# Fitting a nanobody to a RAMA domain

How does a protein grip a surface where a few hydrophobic side chains lie among arginines, a lysine and several carboxylates? Water already serves those charged groups well, so a binder that covers them has to offer something in return. That is our problem on the strands and loops of a RAMA domain-containing protein from Actinomadura.

Here is the target: MIGFGDDPNSVLRRLAGLNATVSPRVGNRVEDQPNEHKDGKLLPLIEAGRLRAGDMLIWRRPRKKETYRATVTERGCIRLEDGEVFTDPSPAAAKLAGQQTNGWDAWKFDGTKLNDLK

And here is the starting nanobody: QVQLVESGGGLVQAGGSLRLSCAASGSVSSDDAMGWYRQAPGKQRELVAAITSDKPFGYADSVKGRFTLSRDNAKNTVYLQMNSLKPEDTAVYYCNVMTEKQYWGQGTQVTVSS

Nothing here is measured; every structure and every effect on binding is predicted. Residues are numbered sequentially along each chain, without an antibody numbering scheme.

At the start, binder D31, A33 and T52 gather around target R69, while binder F57 lies against target M56, R69 and E81. In CDR3, M98 covers target M56 and I58, and Q102 reaches target D110. From the framework, Y37 hydrogen-bonds to the backbone of target G54, and R45 forms a salt bridge with target D55. A script chooses the substitutions, and each mutant is built from the running best and compared with it.

## The CDR1 and CDR2 side

For the G58->Y mutant, the predicted binding affinity declines. This CDR2 glycine has no steady contact with the target, and with tyrosine in its place the nanobody cannot be positioned reliably. A large ring may be hard to accommodate in these surroundings, but the contacts do not tell us why. We keep the starting design.

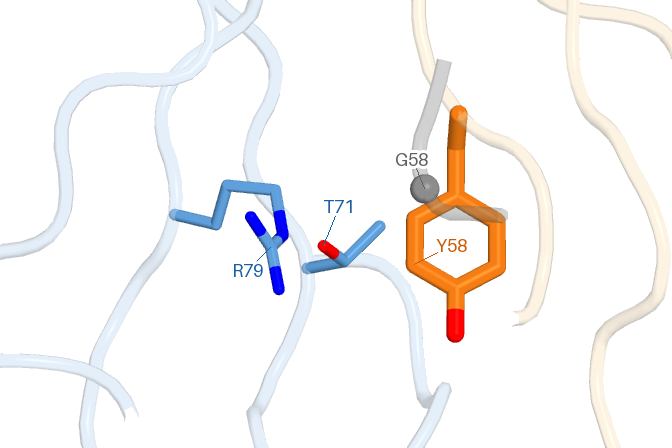
G58->Y near target T71 and R79, with the old side chain in gray, the new one in orange and target residues in blue. Dashes in these pictures mark polar contacts in a single prediction; the text goes by what most predictions agree on, which may be fewer bonds.

If we introduce D31->E, we expect about the same binding. This CDR1 residue hydrogen-bonds to target R69 through its backbone, and glutamate keeps that bond although the pose shifts. A main-chain contact presumably cares little about an extra methylene in the side chain. D31 stays.

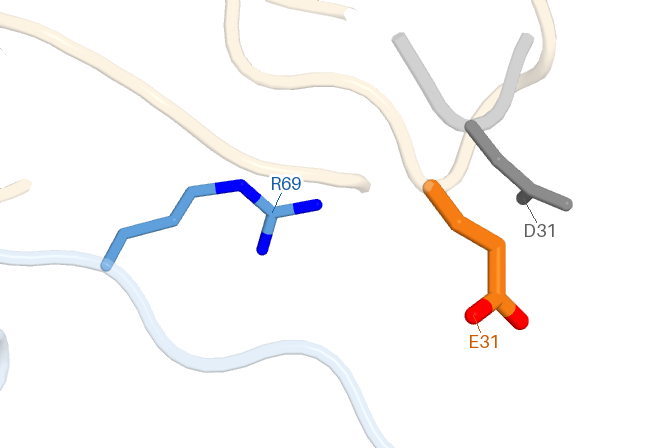
D31->E beside target R69.

For binding to the target, G58->Y + Y59->H + T99->Q is predicted to be beneficial. In CDR2, Y58 now grazes target R79, while position 59 has no steady contact before or after. In CDR3, T99 brushes target I58 and R60, whereas Q99 brushes only the isoleucine. The pose shifts, and binder M98 loses its packing against target I58.

Such faint contacts do not explain the gain. Notice, though, that a tyrosine that hurts alone is acceptable in this company. All three substitutions enter the running best.

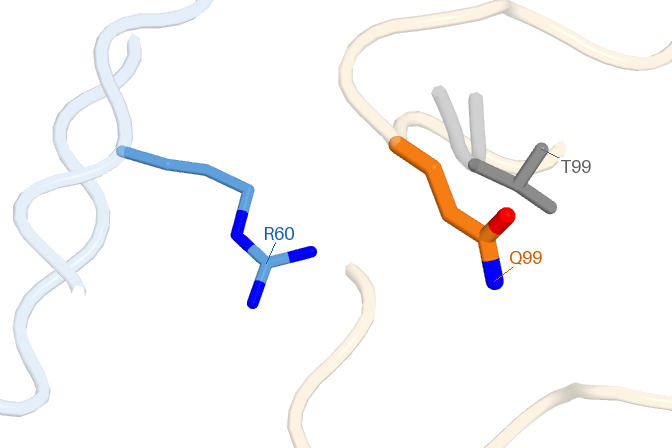
T99->Q with target R60.

We look next at A33->V, and the predicted call is greatly reduced binding. The CDR1 alanine rests against target R69, and the valine mutant finds no dependable pose. Valine adds two methyl groups close to the backbone, and the interface as currently arranged may lack room for them.

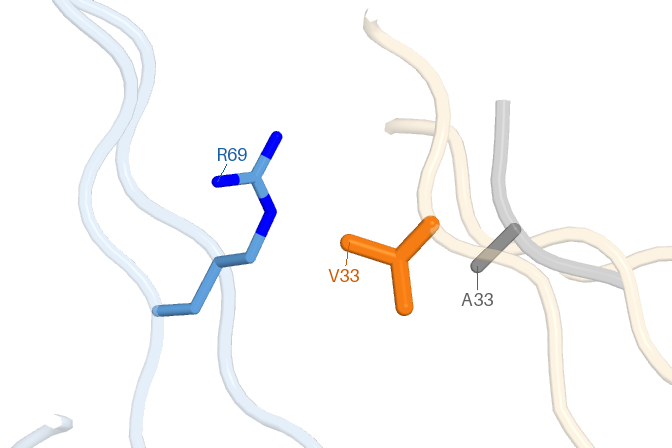
A33->V next to target R69.

A50->M + F57->W is predicted to be unfavorable for binding. Locally, CDR2 looks fine: M50 turns a glancing contact with target M56 into real packing, and W57 keeps the phenylalanine's partners, target M56, R69 and E81. But the pose moves, costing binder R45 its salt bridge to target D55 and binder Q102 its hydrogen bond to the backbone of target M56. Perhaps the combined bulk levers those contacts apart. Neither substitution is kept.

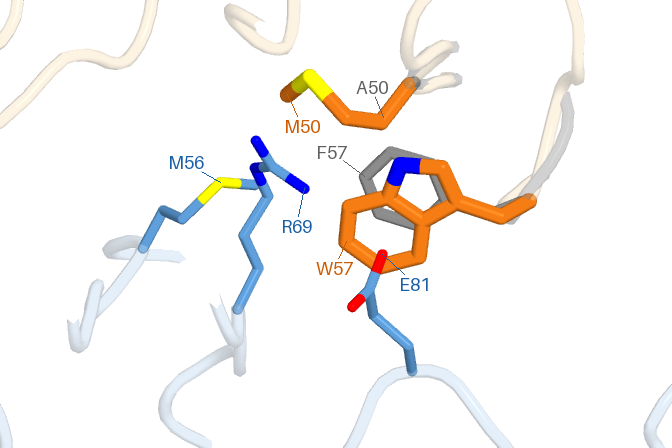
F57->W + A50->M with target M56, R69 and E81, the old binder laid onto the new pose.

## CDR3 and the CDR2 loop

For the Q99->T mutant, the computed affinity falls steeply. We are simply restoring the original threonine, yet the complex no longer has a well-defined arrangement. So glutamine matters alongside binder Y58 and H59, although its light touch on target I58 cannot account for that. One possibility is that it helps shape CDR3.

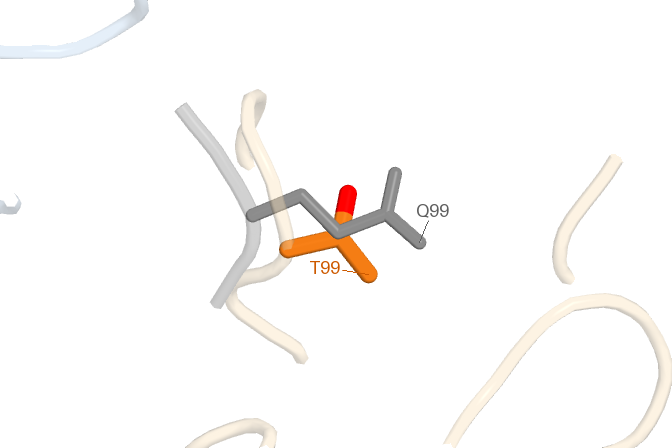
Q99->T, with no target residue close enough to be drawn.

If we introduce F57->L + H59->Y + E100->D, we expect much looser binding. In the running best, F57 lies across target M56, R69 and E81, and H59 has no steady partner. E100 leans on target R60 and K108, forms a salt bridge with that lysine, and shares a backbone hydrogen bond with target G111. The mutant cannot be placed with confidence. Losing an aromatic face or shortening the acid could each contribute, but we cannot separate the three substitutions.

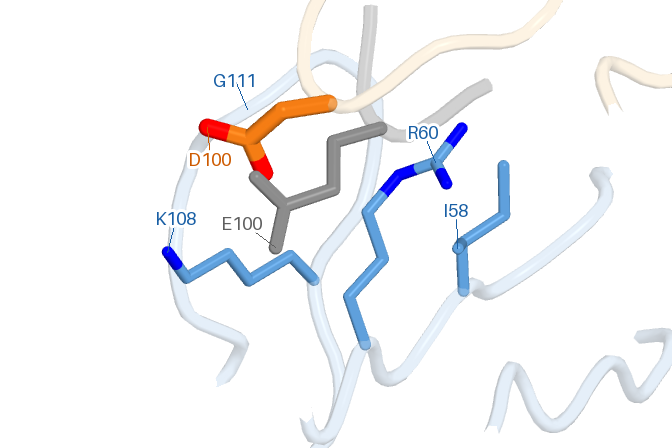
E100->D among target I58, R60, K108 and G111.

For binding to the target, M98->A is predicted to be highly beneficial. Alanine still reaches target M56, as the methionine does, and the nanobody settles into a different pose. Binder L47 gains packing against target T71, binder T52 against target R69, and binder E100 adds a backbone hydrogen bond with target D110. Binder F57 gives up its contact with target R69.

Why would removing atoms help? A reasonable inference is that the long, flexible methionine props the surfaces apart, and a methyl group lets them fit more closely. A98 joins the running best.

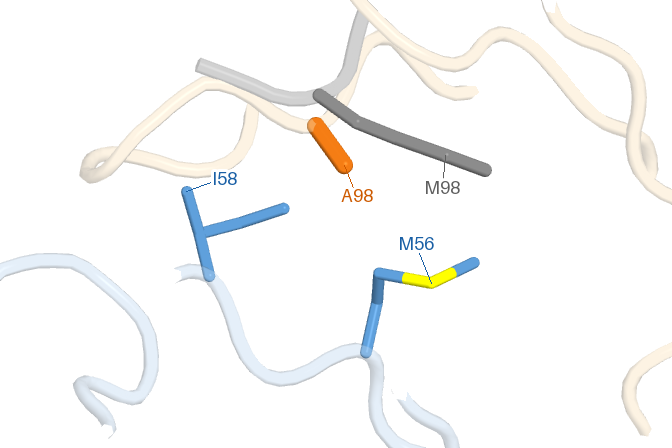
M98->A facing target M56 and I58.

Now we take D31->W + Q99->E + E100->R, and the prediction is a large loss of binding. Beforehand, D31 bonds through its backbone to target R69, Q99 skims target I58 and R60, and E100 pairs with target K108. Afterwards, no reliable pose emerges. An arginine beside target R60 and K108 suggests charge repulsion, though the other two substitutions may share the blame.

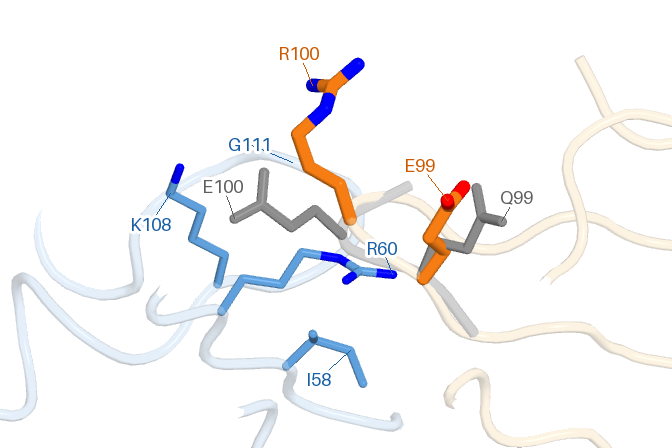
E100->R + Q99->E laid onto the earlier design's pose, with target I58, R60, K108 and G111.

P56->T is predicted to be strongly unfavorable for binding. This CDR2 proline sits against target V26 and shares a backbone hydrogen bond with target G27. With threonine, the nanobody's placement becomes uncertain. Proline's ring restricts the backbone, so it may be holding the loop in a shape that suits the target.

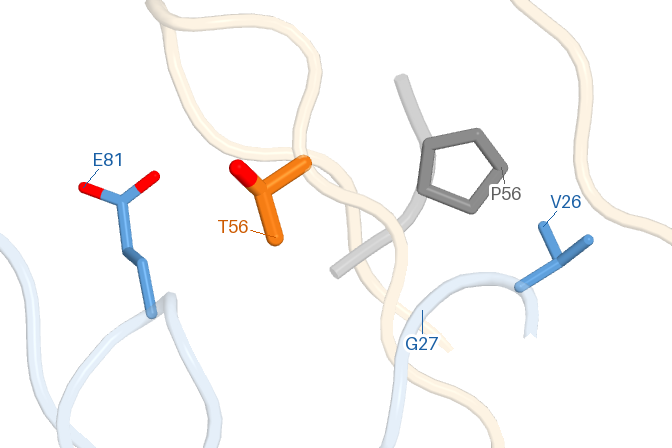
P56->T laid onto the earlier design's pose, with target V26, G27 and E81.

For the A98->S + K101->H + Q102->N mutant, the modelled affinity drops sharply. S98 still meets target M56, and H101 trades the lysine's packing against target D110 for a hydrogen bond to that residue's backbone. N102 retains its backbone bond to target D110, but loses the glutamine's hydrogen bond to the backbone of target M56 and its packing against target F109 and D110.

As the pose shifts, binder E100 also loses its contact with target R60 and its backbone bond with target D110. Asparagine may be too short to span this gap, though we never see it alone. The running best stands.

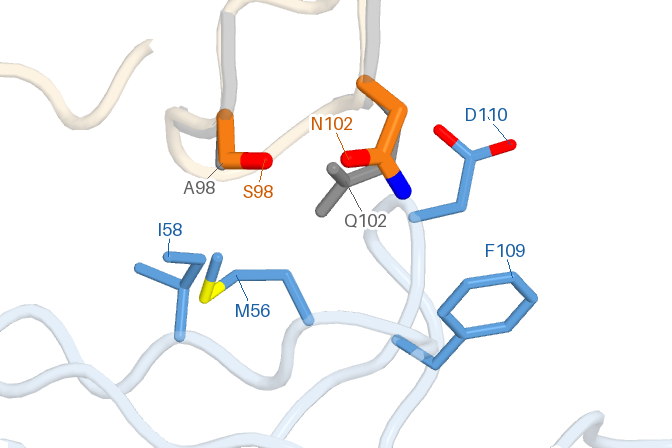
Q102->N + A98->S with target M56, I58, F109 and D110.

## Around target M56, R69 and K108

If we introduce A33->V + F57->W, we expect tighter binding. V33 keeps the alanine's contact with target R69 and adds target M56. Where phenylalanine meets target M56 and E81, tryptophan also covers target R69 and T71, and it hydrogen-bonds to target E81, as an indole NH can and a phenyl ring cannot. One possible cost is that binder D61 now lies near the like-charged target E36.

We have seen both substitutions in losing mutants. Here they come together, with alanine at binder positions 50 and 98, which may leave room for them. The credit goes to the pair, and both are carried forward.

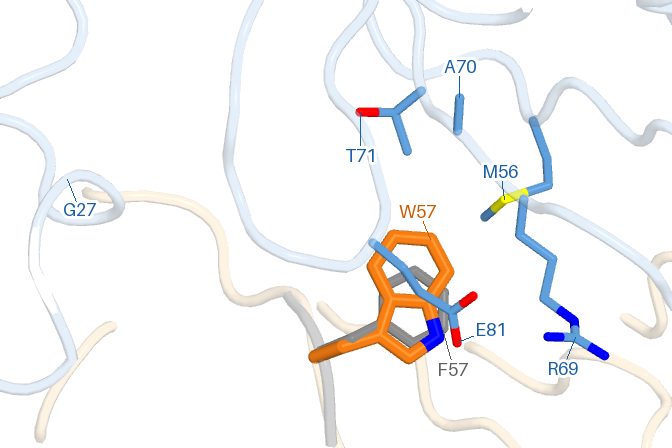
F57->W with target G27, M56, R69, A70, T71 and E81.

For binding to the target, E100->K is predicted to be severely detrimental. The glutamate lies against target R60 and makes a salt bridge with target K108, whereas the lysine mutant has no convincing pose. This time the charge reversal comes alone, which strengthens the inference that these basic neighbors repel a positive side chain.

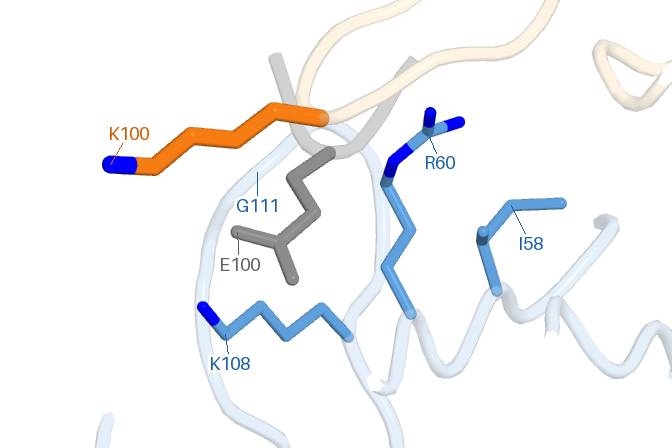
E100->K near target I58, R60, K108 and G111.

We turn to W57->Y, where the predicted call is far weaker binding. Tryptophan spans target M56, R69, T71 and E81, and with tyrosine the complex is poorly defined. Tyrosine is also aromatic and can donate a hydrogen bond, but its ring is smaller and its donor sits elsewhere. It probably cannot cover the patch and reach target E81 in the same way.

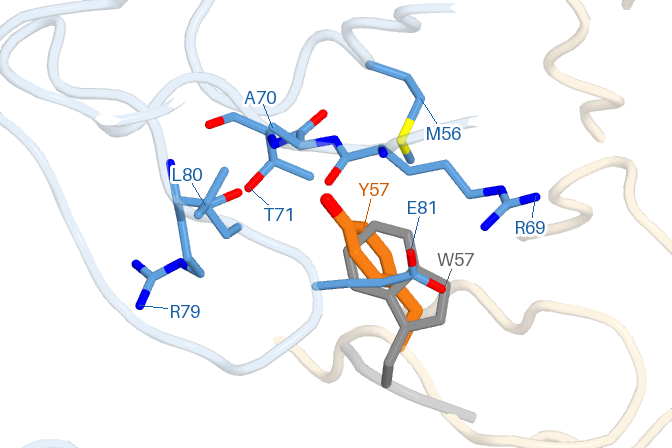
W57->Y laid onto the earlier design's pose, with target residues including M56, R69, T71 and E81.

V33->L is predicted to be very unfavorable for binding. Leucine touches the same target residues, M56 and R69, but the pose moves. Binder L47 comes away from target G54 and T71, and binder T52 from target R69. The longer side chain seems to act as a wedge, keeping its own contacts at the expense of others. V33 stays.

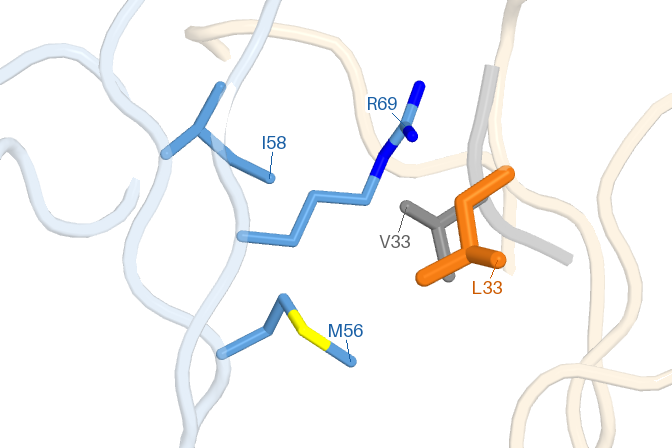
V33->L with target M56, I58 and R69.

## The basic patches facing CDR3 and CDR2

For the E100->N mutant, the predicted affinity holds roughly steady. Asparagine keeps the backbone hydrogen bond with target G111, but loses the one with target D110, the packing against target R60 and K108, and the salt bridge. So that bridge appears dispensable, perhaps because its attraction only just repays the cost of taking the charges out of water. With no clear gain, we keep E100.

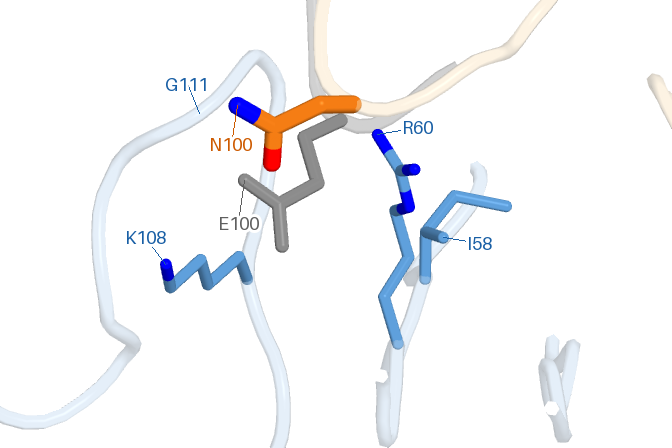
E100->N beside target I58, R60, K108 and G111.

If we introduce Y58->I, we expect much weaker binding. By now the tyrosine lies against target R79, while isoleucine only grazes target T71. The pose shifts, binder L47 loses target G54 and T71, and binder W57 loses its hydrogen bond to target E81. A flat aromatic ring is a good partner for arginine, and a branched aliphatic side chain apparently cannot stand in for it here.

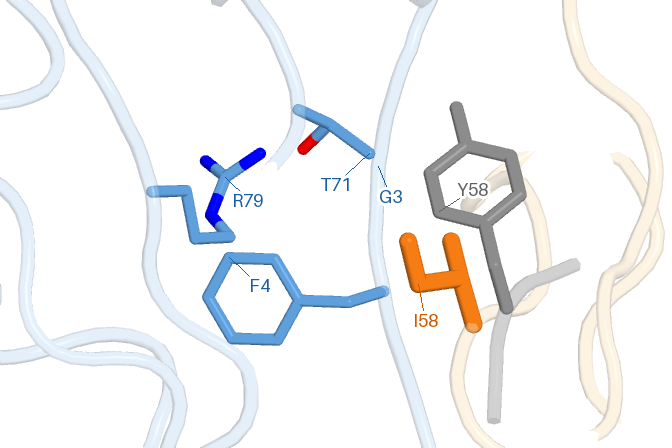
Y58->I with target G3, F4, T71 and R79.

For binding to the target, W57->H + Q99->R + E100->H is computed to be highly detrimental. No trustworthy pose remains. A small ring replaces the indole that covers target M56, R69, T71 and E81. Meanwhile, CDR3 gains an arginine where glutamine brushes target I58, and loses the acid paired with target K108. Reduced coverage and added positive charge are both plausible causes, and this mutant cannot distinguish them.

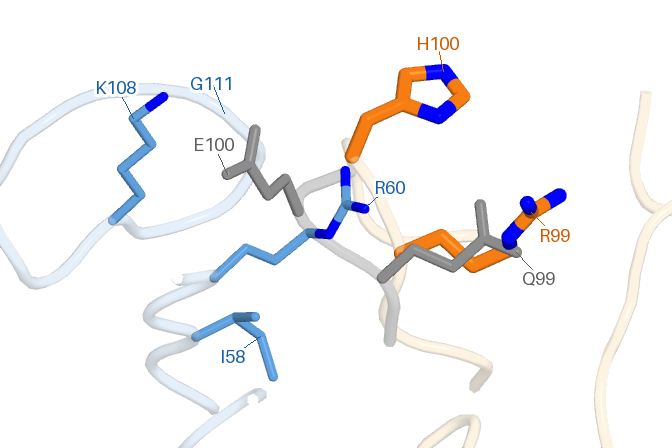
E100->H + Q99->R laid onto the earlier design's pose, with target I58, R60, K108 and G111.

We look at D31->K + E100->R + K101->L, and the predicted call is greatly reduced binding. Two acids turn basic, one at the backbone contact with target R69 and the other beside target R60 and K108. The lysine resting on target D110 becomes a leucine. The mutant has no settled pose. Every substitution appears to worsen the charge match, so we cannot single one out, and none is kept.

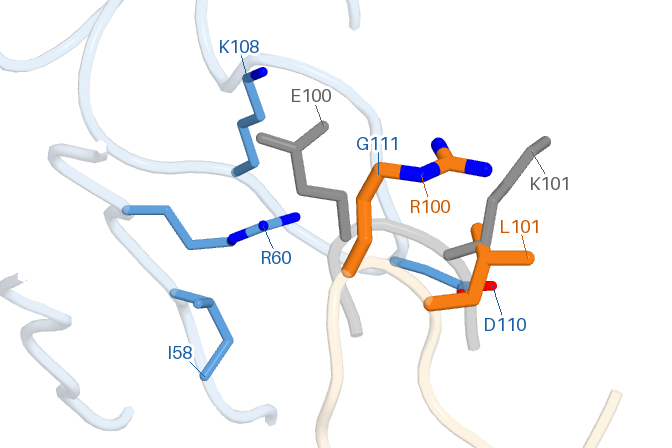
E100->R + K101->L with target I58, R60, K108, D110 and G111.

## The whole interface

The best design overall carries A33->V + F57->W + G58->Y + Y59->H + M98->A + T99->Q, and it is predicted to bind far better than the start, with a confidently modelled interface.

Here is its sequence: QVQLVESGGGLVQAGGSLRLSCAASGSVSSDDVMGWYRQAPGKQRELVAAITSDKPWYHADSVKGRFTLSRDNAKNTVYLQMNSLKPEDTAVYYCNVAQEKQYWGQGTQVTVSS

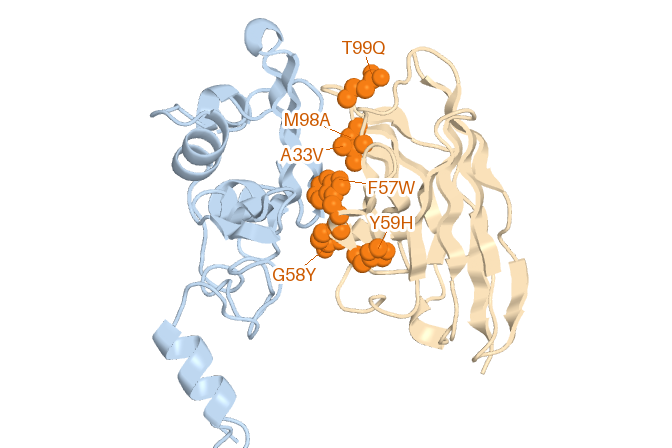
The whole final complex, with the target in pale blue, the binder in pale orange and the side chains that differ from the start as orange spheres.

So what does this target want? Around target M56 and R69, the predictions favor carefully sized binder side chains: a small alanine at 98 and, in that setting, valine at 33 together with tryptophan at 57, which also hydrogen-bonds to target E81. On either side of the tryptophan, they favor proline at 56 and a tyrosine at 58 that lies against target R79. Framework residues Y37, R45 and L47 meet target G54, D55 and T71, though no mutant tests them.

In CDR3, the predictions favor glutamine at 99, for reasons the contacts leave open, and glutamate or neutral asparagine at 100, with its backbone bonded to target G111. Glutamine at 102 looks worth keeping for its reach, although that evidence comes from a combined mutant.

They argue against a positive charge at binder position 100, a smaller ring in place of W57, and extra bulk such as leucine at 33. Above all, they favor judging each side chain with its neighbors, because on this surface a substitution that loses in one setting can belong to a winner in another.